# Side-chain replacements in a minibinder against a hemerythrin-like protein

The target is a hemerythrin-like domain-containing protein from Actinomycetes.

Target sequence: MADITSLILDDHDWFRRQFARLDDLTDPAGLAEVWQPLADLLDVHARAEEEIFYPHLLRRGADAEEETLDAIGDHNDIRDGVHEAALHPVGSTAWHAAVNKARFANSEHMAEEEDEGLADFRRHADPGLREELGRRFLEFKRQHEGARDLDVSDLDPQEYVEQELGDRPADASLGIGSLKEQD

Starting binder sequence: SDDLKEHYKRYKARKGLGYLIFMARYLLRMLERTNDEKAAEFYFSEIRELIEDIRELLDSAEDDEEIEEFREELDEIEEFLEELYERFRR

Computed backbone of the complex, before any changes:
């Protein structure tokens, strides 16, 4: 069964490999062939974490508020880079600048997440929950393959954290928190 | 939430500095690979501007372990730029 933390790590490994492939290319067609699937999954991966992983990390992990705030900020920088890259000819100076913005933000995000949130979640979250979230993570990626039907707008990091904490049940047995305040 | 706002501001400032260092290293790789003299001149100019920006931010920052690590990275960047400059003068 797929554990969400392992699935996130698999995506991280794939991202590292695709960015490395870009370093060896100079022709626009080769760059586009590597970049387009990478850009799509960067957007899908960020939104999947925002919909599935971070809400549960905030409930289960120690010191998760600051890490989540930083993660949303990094996700914004990633999708800003992806969006800007699409505005420029592949291989142009402006294209490379945009790709590097996404690359830097993603590299920093992956390192912090691997060292902190993923490790913490693996330590504290029930294995059954991690597998359930893994199924949701895979389904989200399938539904939005190629970044289709995906809202890639920036999120206000503080508002995201405050909203997710406000929607969080105080106790599962009490169950009075509202999970429907979101759109 | 005010504590989170202060945290995020500090985080963004340090990521901004890290990004400038990352971009300087990226442009150094582009400079190393190019045989086009006009492209090289562009990269030299851009890298020098980034180095000045990084130095100004480091000089205004309160010293700590992370800032000292950034200073070491800037030193490496300057050393490599000088090496590439001498190579292109040949």

All structures and outcomes described here come from model predictions, and none from experiment.

## The central stretch of helix 1

The first design combines K12R and M23R, and is computed to be strongly unfavorable relative to the starting binder. Originally, binder K12 forms a salt bridge with target D77, while binder M23 rests against target N100. The variant has no reliable docked position, so its new contacts cannot be read. Arginine keeps the charge at position 12 but alters its reach and shape, and it adds a charge at position 23. This pair alone cannot show which matters. The starting binder remains the working design.

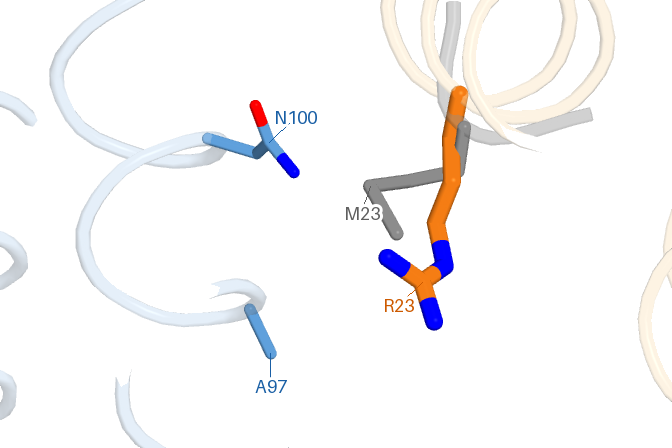
M23R near target A97 and N100, with the variant laid onto the earlier pose; the old side chain is gray, the new one orange and the target's residues blue. Only one of the repeated predictions is pictured each time, with dashes for its possible hydrogen bonds; some don't hold up in repeat predictions, and the text doesn't count them.

Y11V is predicted to be tolerated, with essentially no change. Binder Y11 lies against target D70 and D74 and hydrogen-bonds to D74 and E112. The shorter valine keeps only the contact with D70. Nearby, binder K15 trades its salt bridge to target E108 for one to D74, which may offset the missing hydrogen bonds. With no advantage to show, the replacement is not kept.

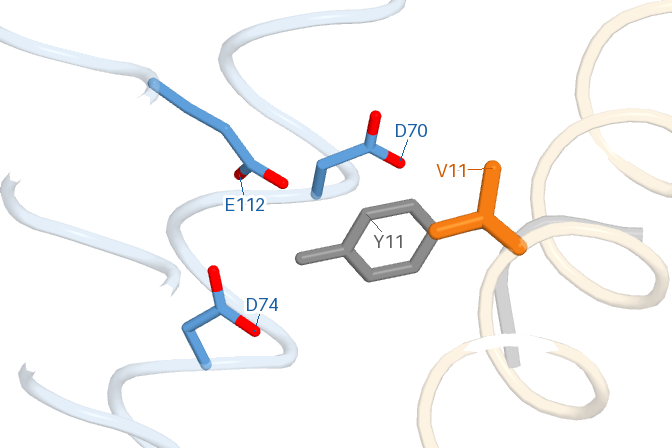
Y11V beside target D70, D74 and E112.

F22L brings a large predicted loss. Binder F22 nestles against target N100, R103 and F104, whereas with leucine the complex cannot be placed with confidence. Both side chains are hydrophobic, so greasiness alone seems insufficient here. The broad, flat ring probably covers this patch in a way that a branched chain cannot.

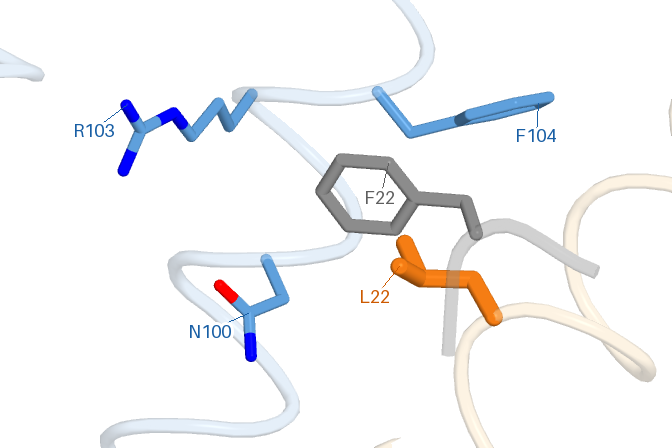
F22L with target N100, R103 and F104.

Pairing Y11T with K12H is predicted to be severely damaging, and leaves the binding mode uncertain. Threonine is too short to be likely to reproduce the hydrogen bonds from binder Y11 to target D74 and E112. Histidine, usually uncharged, is a poor substitute for K12 in the salt bridge to target D77. Because the similarly sized valine is tolerated at position 11, suspicion leans toward K12H, although threonine's polarity could also contribute.

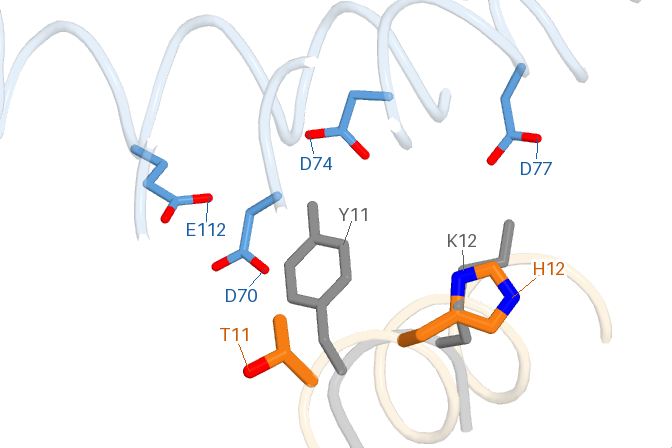
Y11T and K12H among target D70, D74, D77 and E112.

## Along helix 1 and at its ends

Y8I is computed to be highly unfavorable. Binder Y8 spans target L69, G73 and P157, and the isoleucine variant finds no dependable pose. Glycine leaves an open spot on a helix surface that a ring can lie across, and proline also pairs well with aromatic rings. Isoleucine probably lacks the reach and flatness to cover this site.

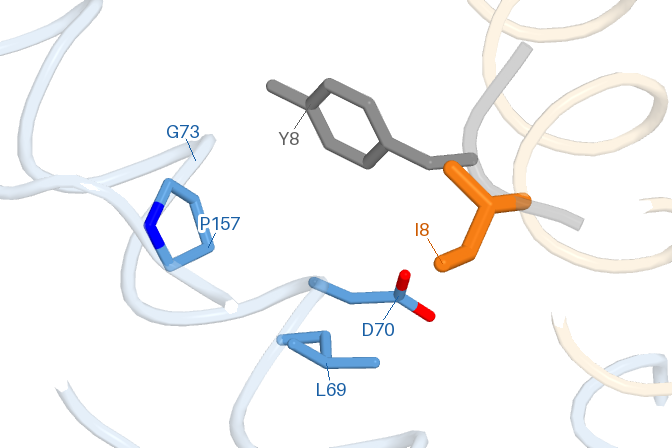
Y8I next to target L69, D70, G73 and P157.

A large predicted loss follows S1L together with R33N. Binder S1, in the loop at the start of the chain, only grazes target Q158 and E162, and leucine makes no lasting contact there. Binder R33 hydrogen-bonds to the backbone of target D23, while the shorter asparagine has no steady partner. Losing that link may loosen the far end of the helix, but such modest contact changes do not fully explain the size of the loss.

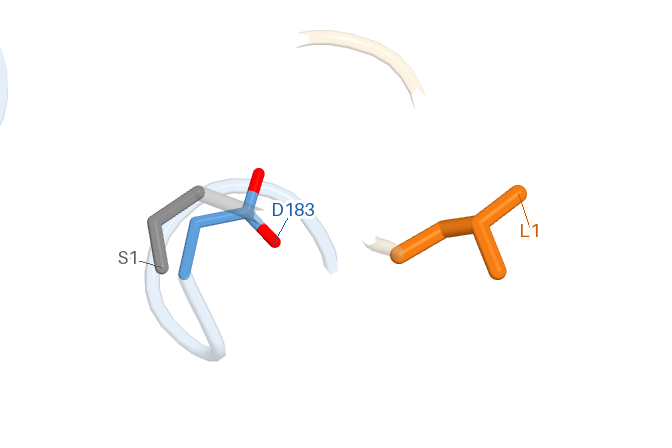
S1L near target D183, with the old binder laid onto the new pose.

The design carrying K15Y and Y19A is predicted to be very damaging. In the working design, binder K15 makes salt bridges with target E108 and E112, and binder Y19 leans on target K101 and F104. The variant's placement is too uncertain to interpret. One replacement removes a positive charge facing acidic residues and the other reduces a ring to a methyl group, so either could be responsible.

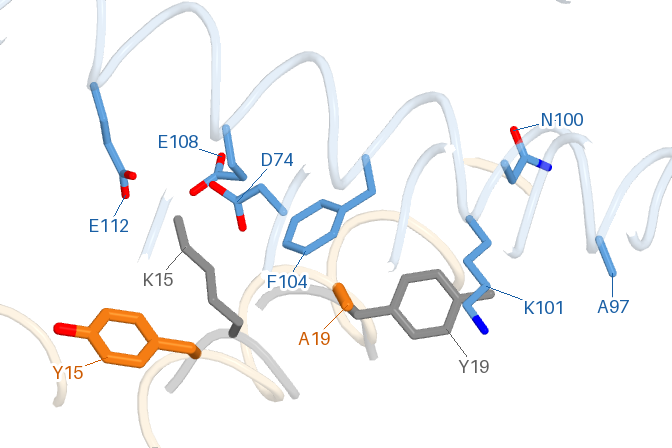
K15Y and Y19A, with the variant laid onto the earlier pose, alongside target D74, A97, N100, K101, F104, E108 and E112.

K5M with R33Y is computed to be unfavorable. Methionine at binder position 5 touches target Q158 just as lysine does, but tyrosine at 33 gives up the hydrogen bond to the target D23 backbone. Elsewhere, binder K15 switches its salt bridges from target E108 and E112 to D74, and binder Y26 loses its hydrogen bond to target H96. Each replacement also removes a positive charge, which plausibly hurts against so acidic a target.

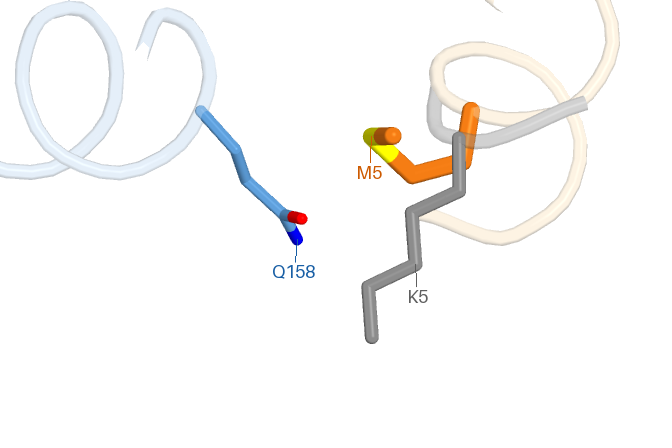
K5M against target Q158.

Y19N and A61I together give a steep predicted loss. Asparagine at binder position 19 still meets target K101 but no longer reaches F104. Position 61, in a binder loop, has no steady target contact before or after. Binder F22 also slips off target R103, and K15 again leaves E108 and E112 for D74. The missing ring at 19 is the more direct explanation, although an effect of isoleucine on the loop cannot be excluded.

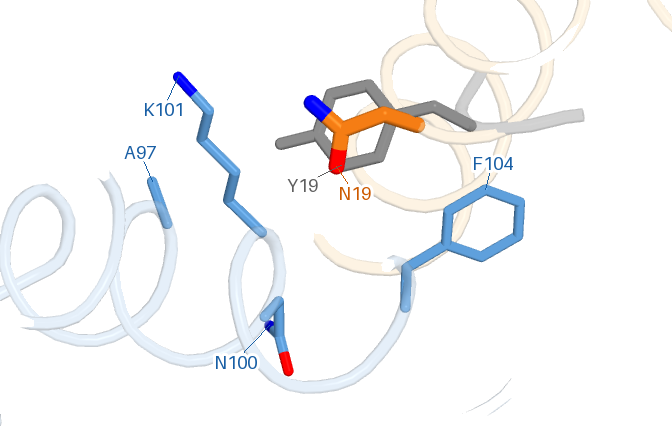
Y19N with target A97, N100, K101 and F104.

## The F104 patch and the acidic surface

Combining Y11F with F22K is computed to be strongly unfavorable, and no trustworthy pose emerges. Phenylalanine at binder position 11 lacks the hydroxyl that bonds to target D74 and E112, though the tolerated valine lacks it too. Lysine at 22 removes the ring from target N100, R103 and F104 and would bring a positive charge close to R103. Given the result with F22L, position 22 is the likelier cause.

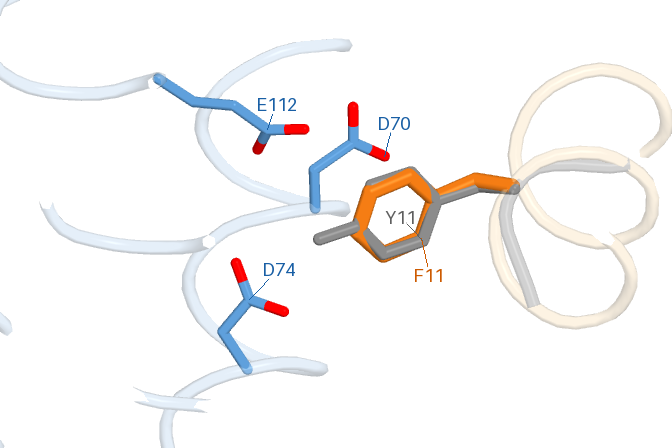
Y11F facing target D70, D74 and E112.

G18S amounts to a predicted loss. Binder G18 only brushes target F104, and serine presses against it more fully. At the same time, binder F22 loses contact with target R103, and binder M23 with target N100. Even this small side chain may act as a wedge, suggesting that glycine lets the helix sit close. An added contact can cost more than it provides.

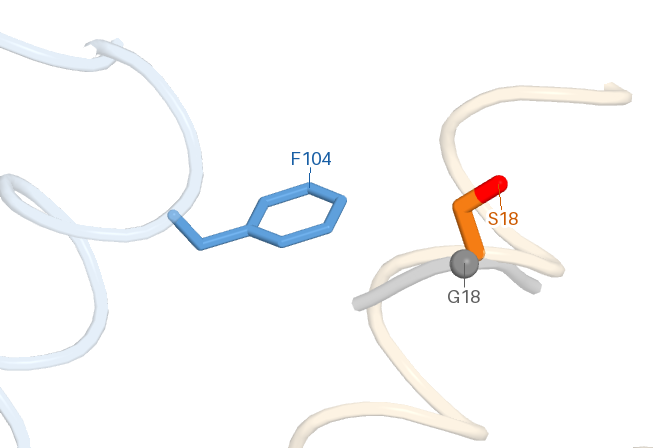
G18S beside target F104.

L4F plus Y8R is predicted to be heavily damaging. Binder L4 fits against target E65, E66 and L69, and binder Y8 covers L69, G73 and P157. After the replacements, the docking becomes unreliable. Phenylalanine may crowd the leucine's site, and arginine offers a charged, flexible chain where a ring lay. The loss agrees with that of Y8I, but L4F is not tested separately.

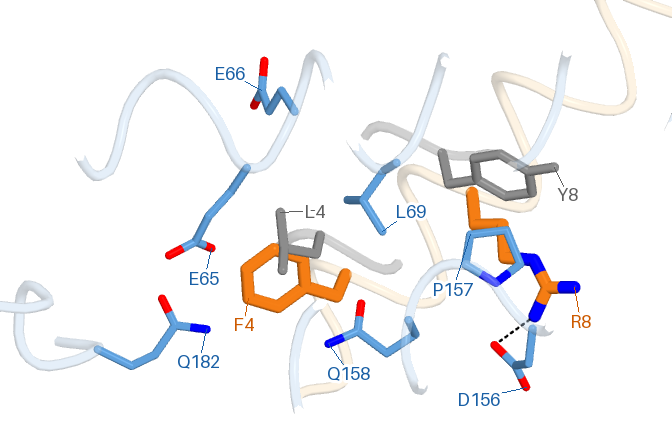
L4F and Y8R near target E65, E66, L69, D156, P157, Q158 and Q182.

For Y11E with K15M, the predicted loss is again large, and the binder has no well-defined position. Glutamate would put a negative charge where binder Y11 meets target D70, D74 and E112. Methionine resembles K15 in length but cannot form its salt bridges to target E108 and E112. Both changes make the binder more negative opposite a cluster of carboxylates, so poorer charge matching is a reasonable inference.

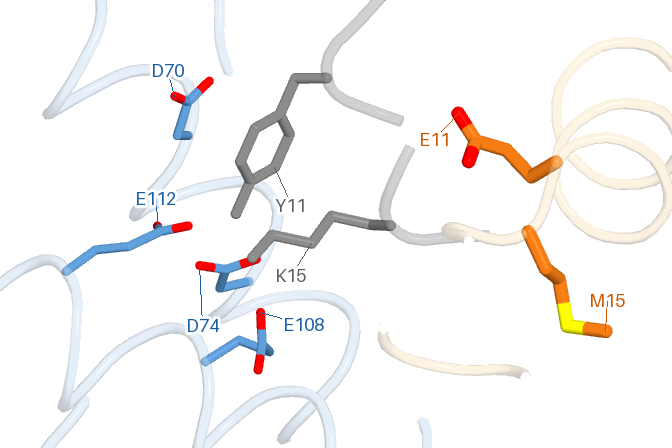
K15M and Y11E, with the variant laid onto the earlier pose, among target D70, D74, E108 and E112.

## The sites around N100 and E66

M23R paired with F42E is predicted to be advantageous. Binder position 23 moves from touching target N100 as methionine to lying against A97 as arginine, and binder Y11 gains close contact with target E112. Position 42, on binder helix 2, has no steady target contact in either form, so any effect there is probably indirect. Neither replacement can take sole credit. The result does point to K12R as the problem in the first design, unless F42E compensates for a cost of M23R. Both replacements enter the working design.

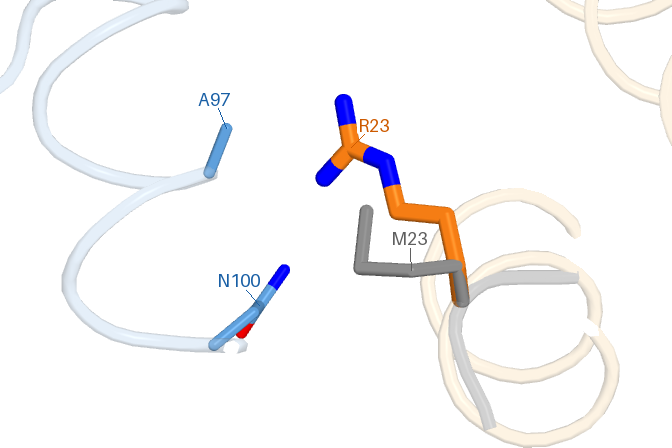
M23R next to target A97 and N100.

Adding H7R is computed to be favorable. Binder H7 contacts target E66 and D70 and hydrogen-bonds to D70. Arginine stays against E66 and forms salt bridges with E66 and D70. These acids lie about a turn apart on a target helix, and a long side chain with a broad, positively charged tip appears well suited to joining them. H7R is carried forward with M23R and F42E.

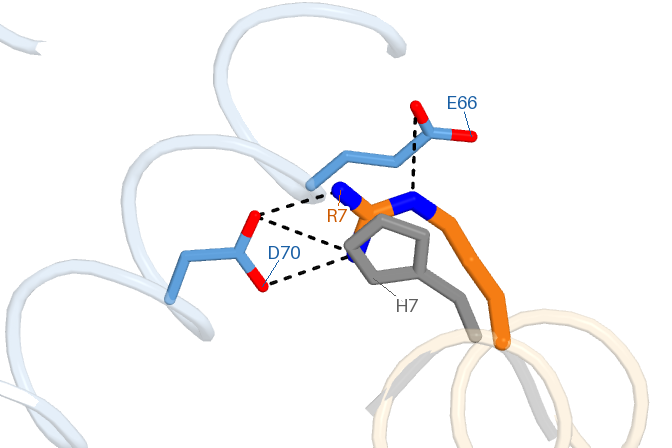
H7R with target E66 and D70.

Y19F with F22Y results in a predicted loss against this working design. Binder Y19 now contacts target N100, K101 and F104, and phenylalanine preserves that set. Tyrosine at binder position 22 keeps target N100 and F104 but loses R103. Its added hydroxyl may shift the ring, though the hydroxyl removed at 19 could also matter. Neither replacement is kept.

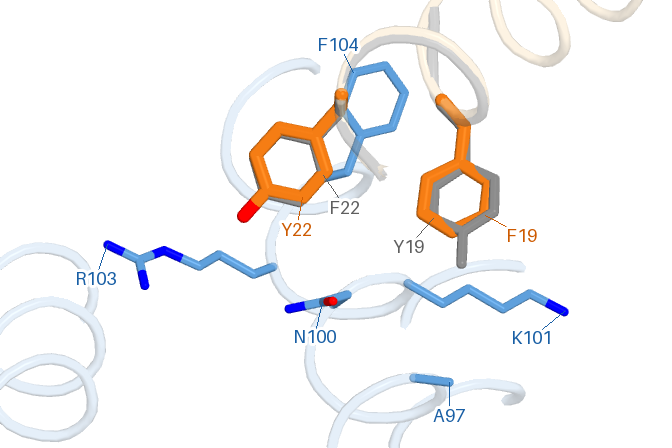
Y19F and F22Y among target A97, N100, K101, R103 and F104.

## The resulting interface

The best design overall carries H7R, M23R and F42E. It is a predicted gain over the starting binder, and its interface is modelled with confidence. In this complex, binder R23 also hydrogen-bonds to target N100.

Final binder sequence: SDDLKERYKRYKARKGLGYLIFRARYLLRMLERTNDEKAAEEYFSEIRELIEDIRELLDSAEDDEEIEEFREELDEIEEFLEELYERFRR

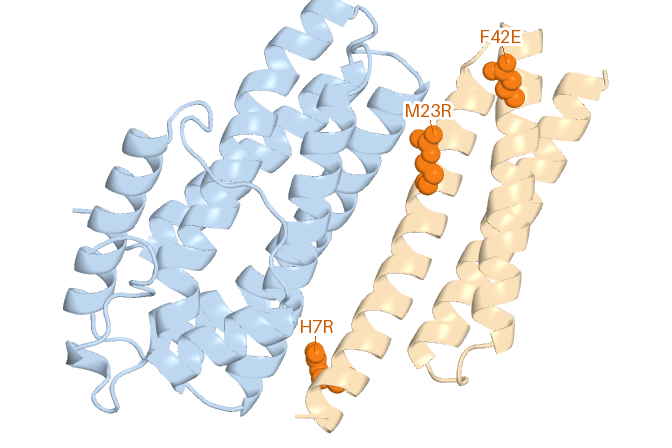
The whole final complex, with the target pale blue, the binder pale orange and the side chains that differ from the start shown as orange spheres.

## What the predictions favor

Binder helix 1 carries the interface, and the predictions favor positive side chains where it faces the target's acids: R7 for E66 and D70, K12 for D77, and K15 for E108 and E112. H7R is the only gain traced to a single replacement. The support for K12 and K15 comes from paired changes, which also hint that arginine cannot simply stand in for lysine at 12.

Aromatic rings are favored at binder Y8, over target L69 and P157, and at Y19 and F22, around target F104. Position 22 does best as phenylalanine among the residues tried, and neighboring position 18 does better as glycine than as serine. Binder L4, K5 and Y26 supply further contacts, and R23 suits the site by target A97 and N100, at least alongside E42. Position 11 accepts tyrosine or valine, and both designs that replace R33 fare worse.

The predictions argue against removing the rings at 8, 19 and 22, crowding target F104 from position 18, and placing negative charge or removing positive charge opposite the target's acidic surface.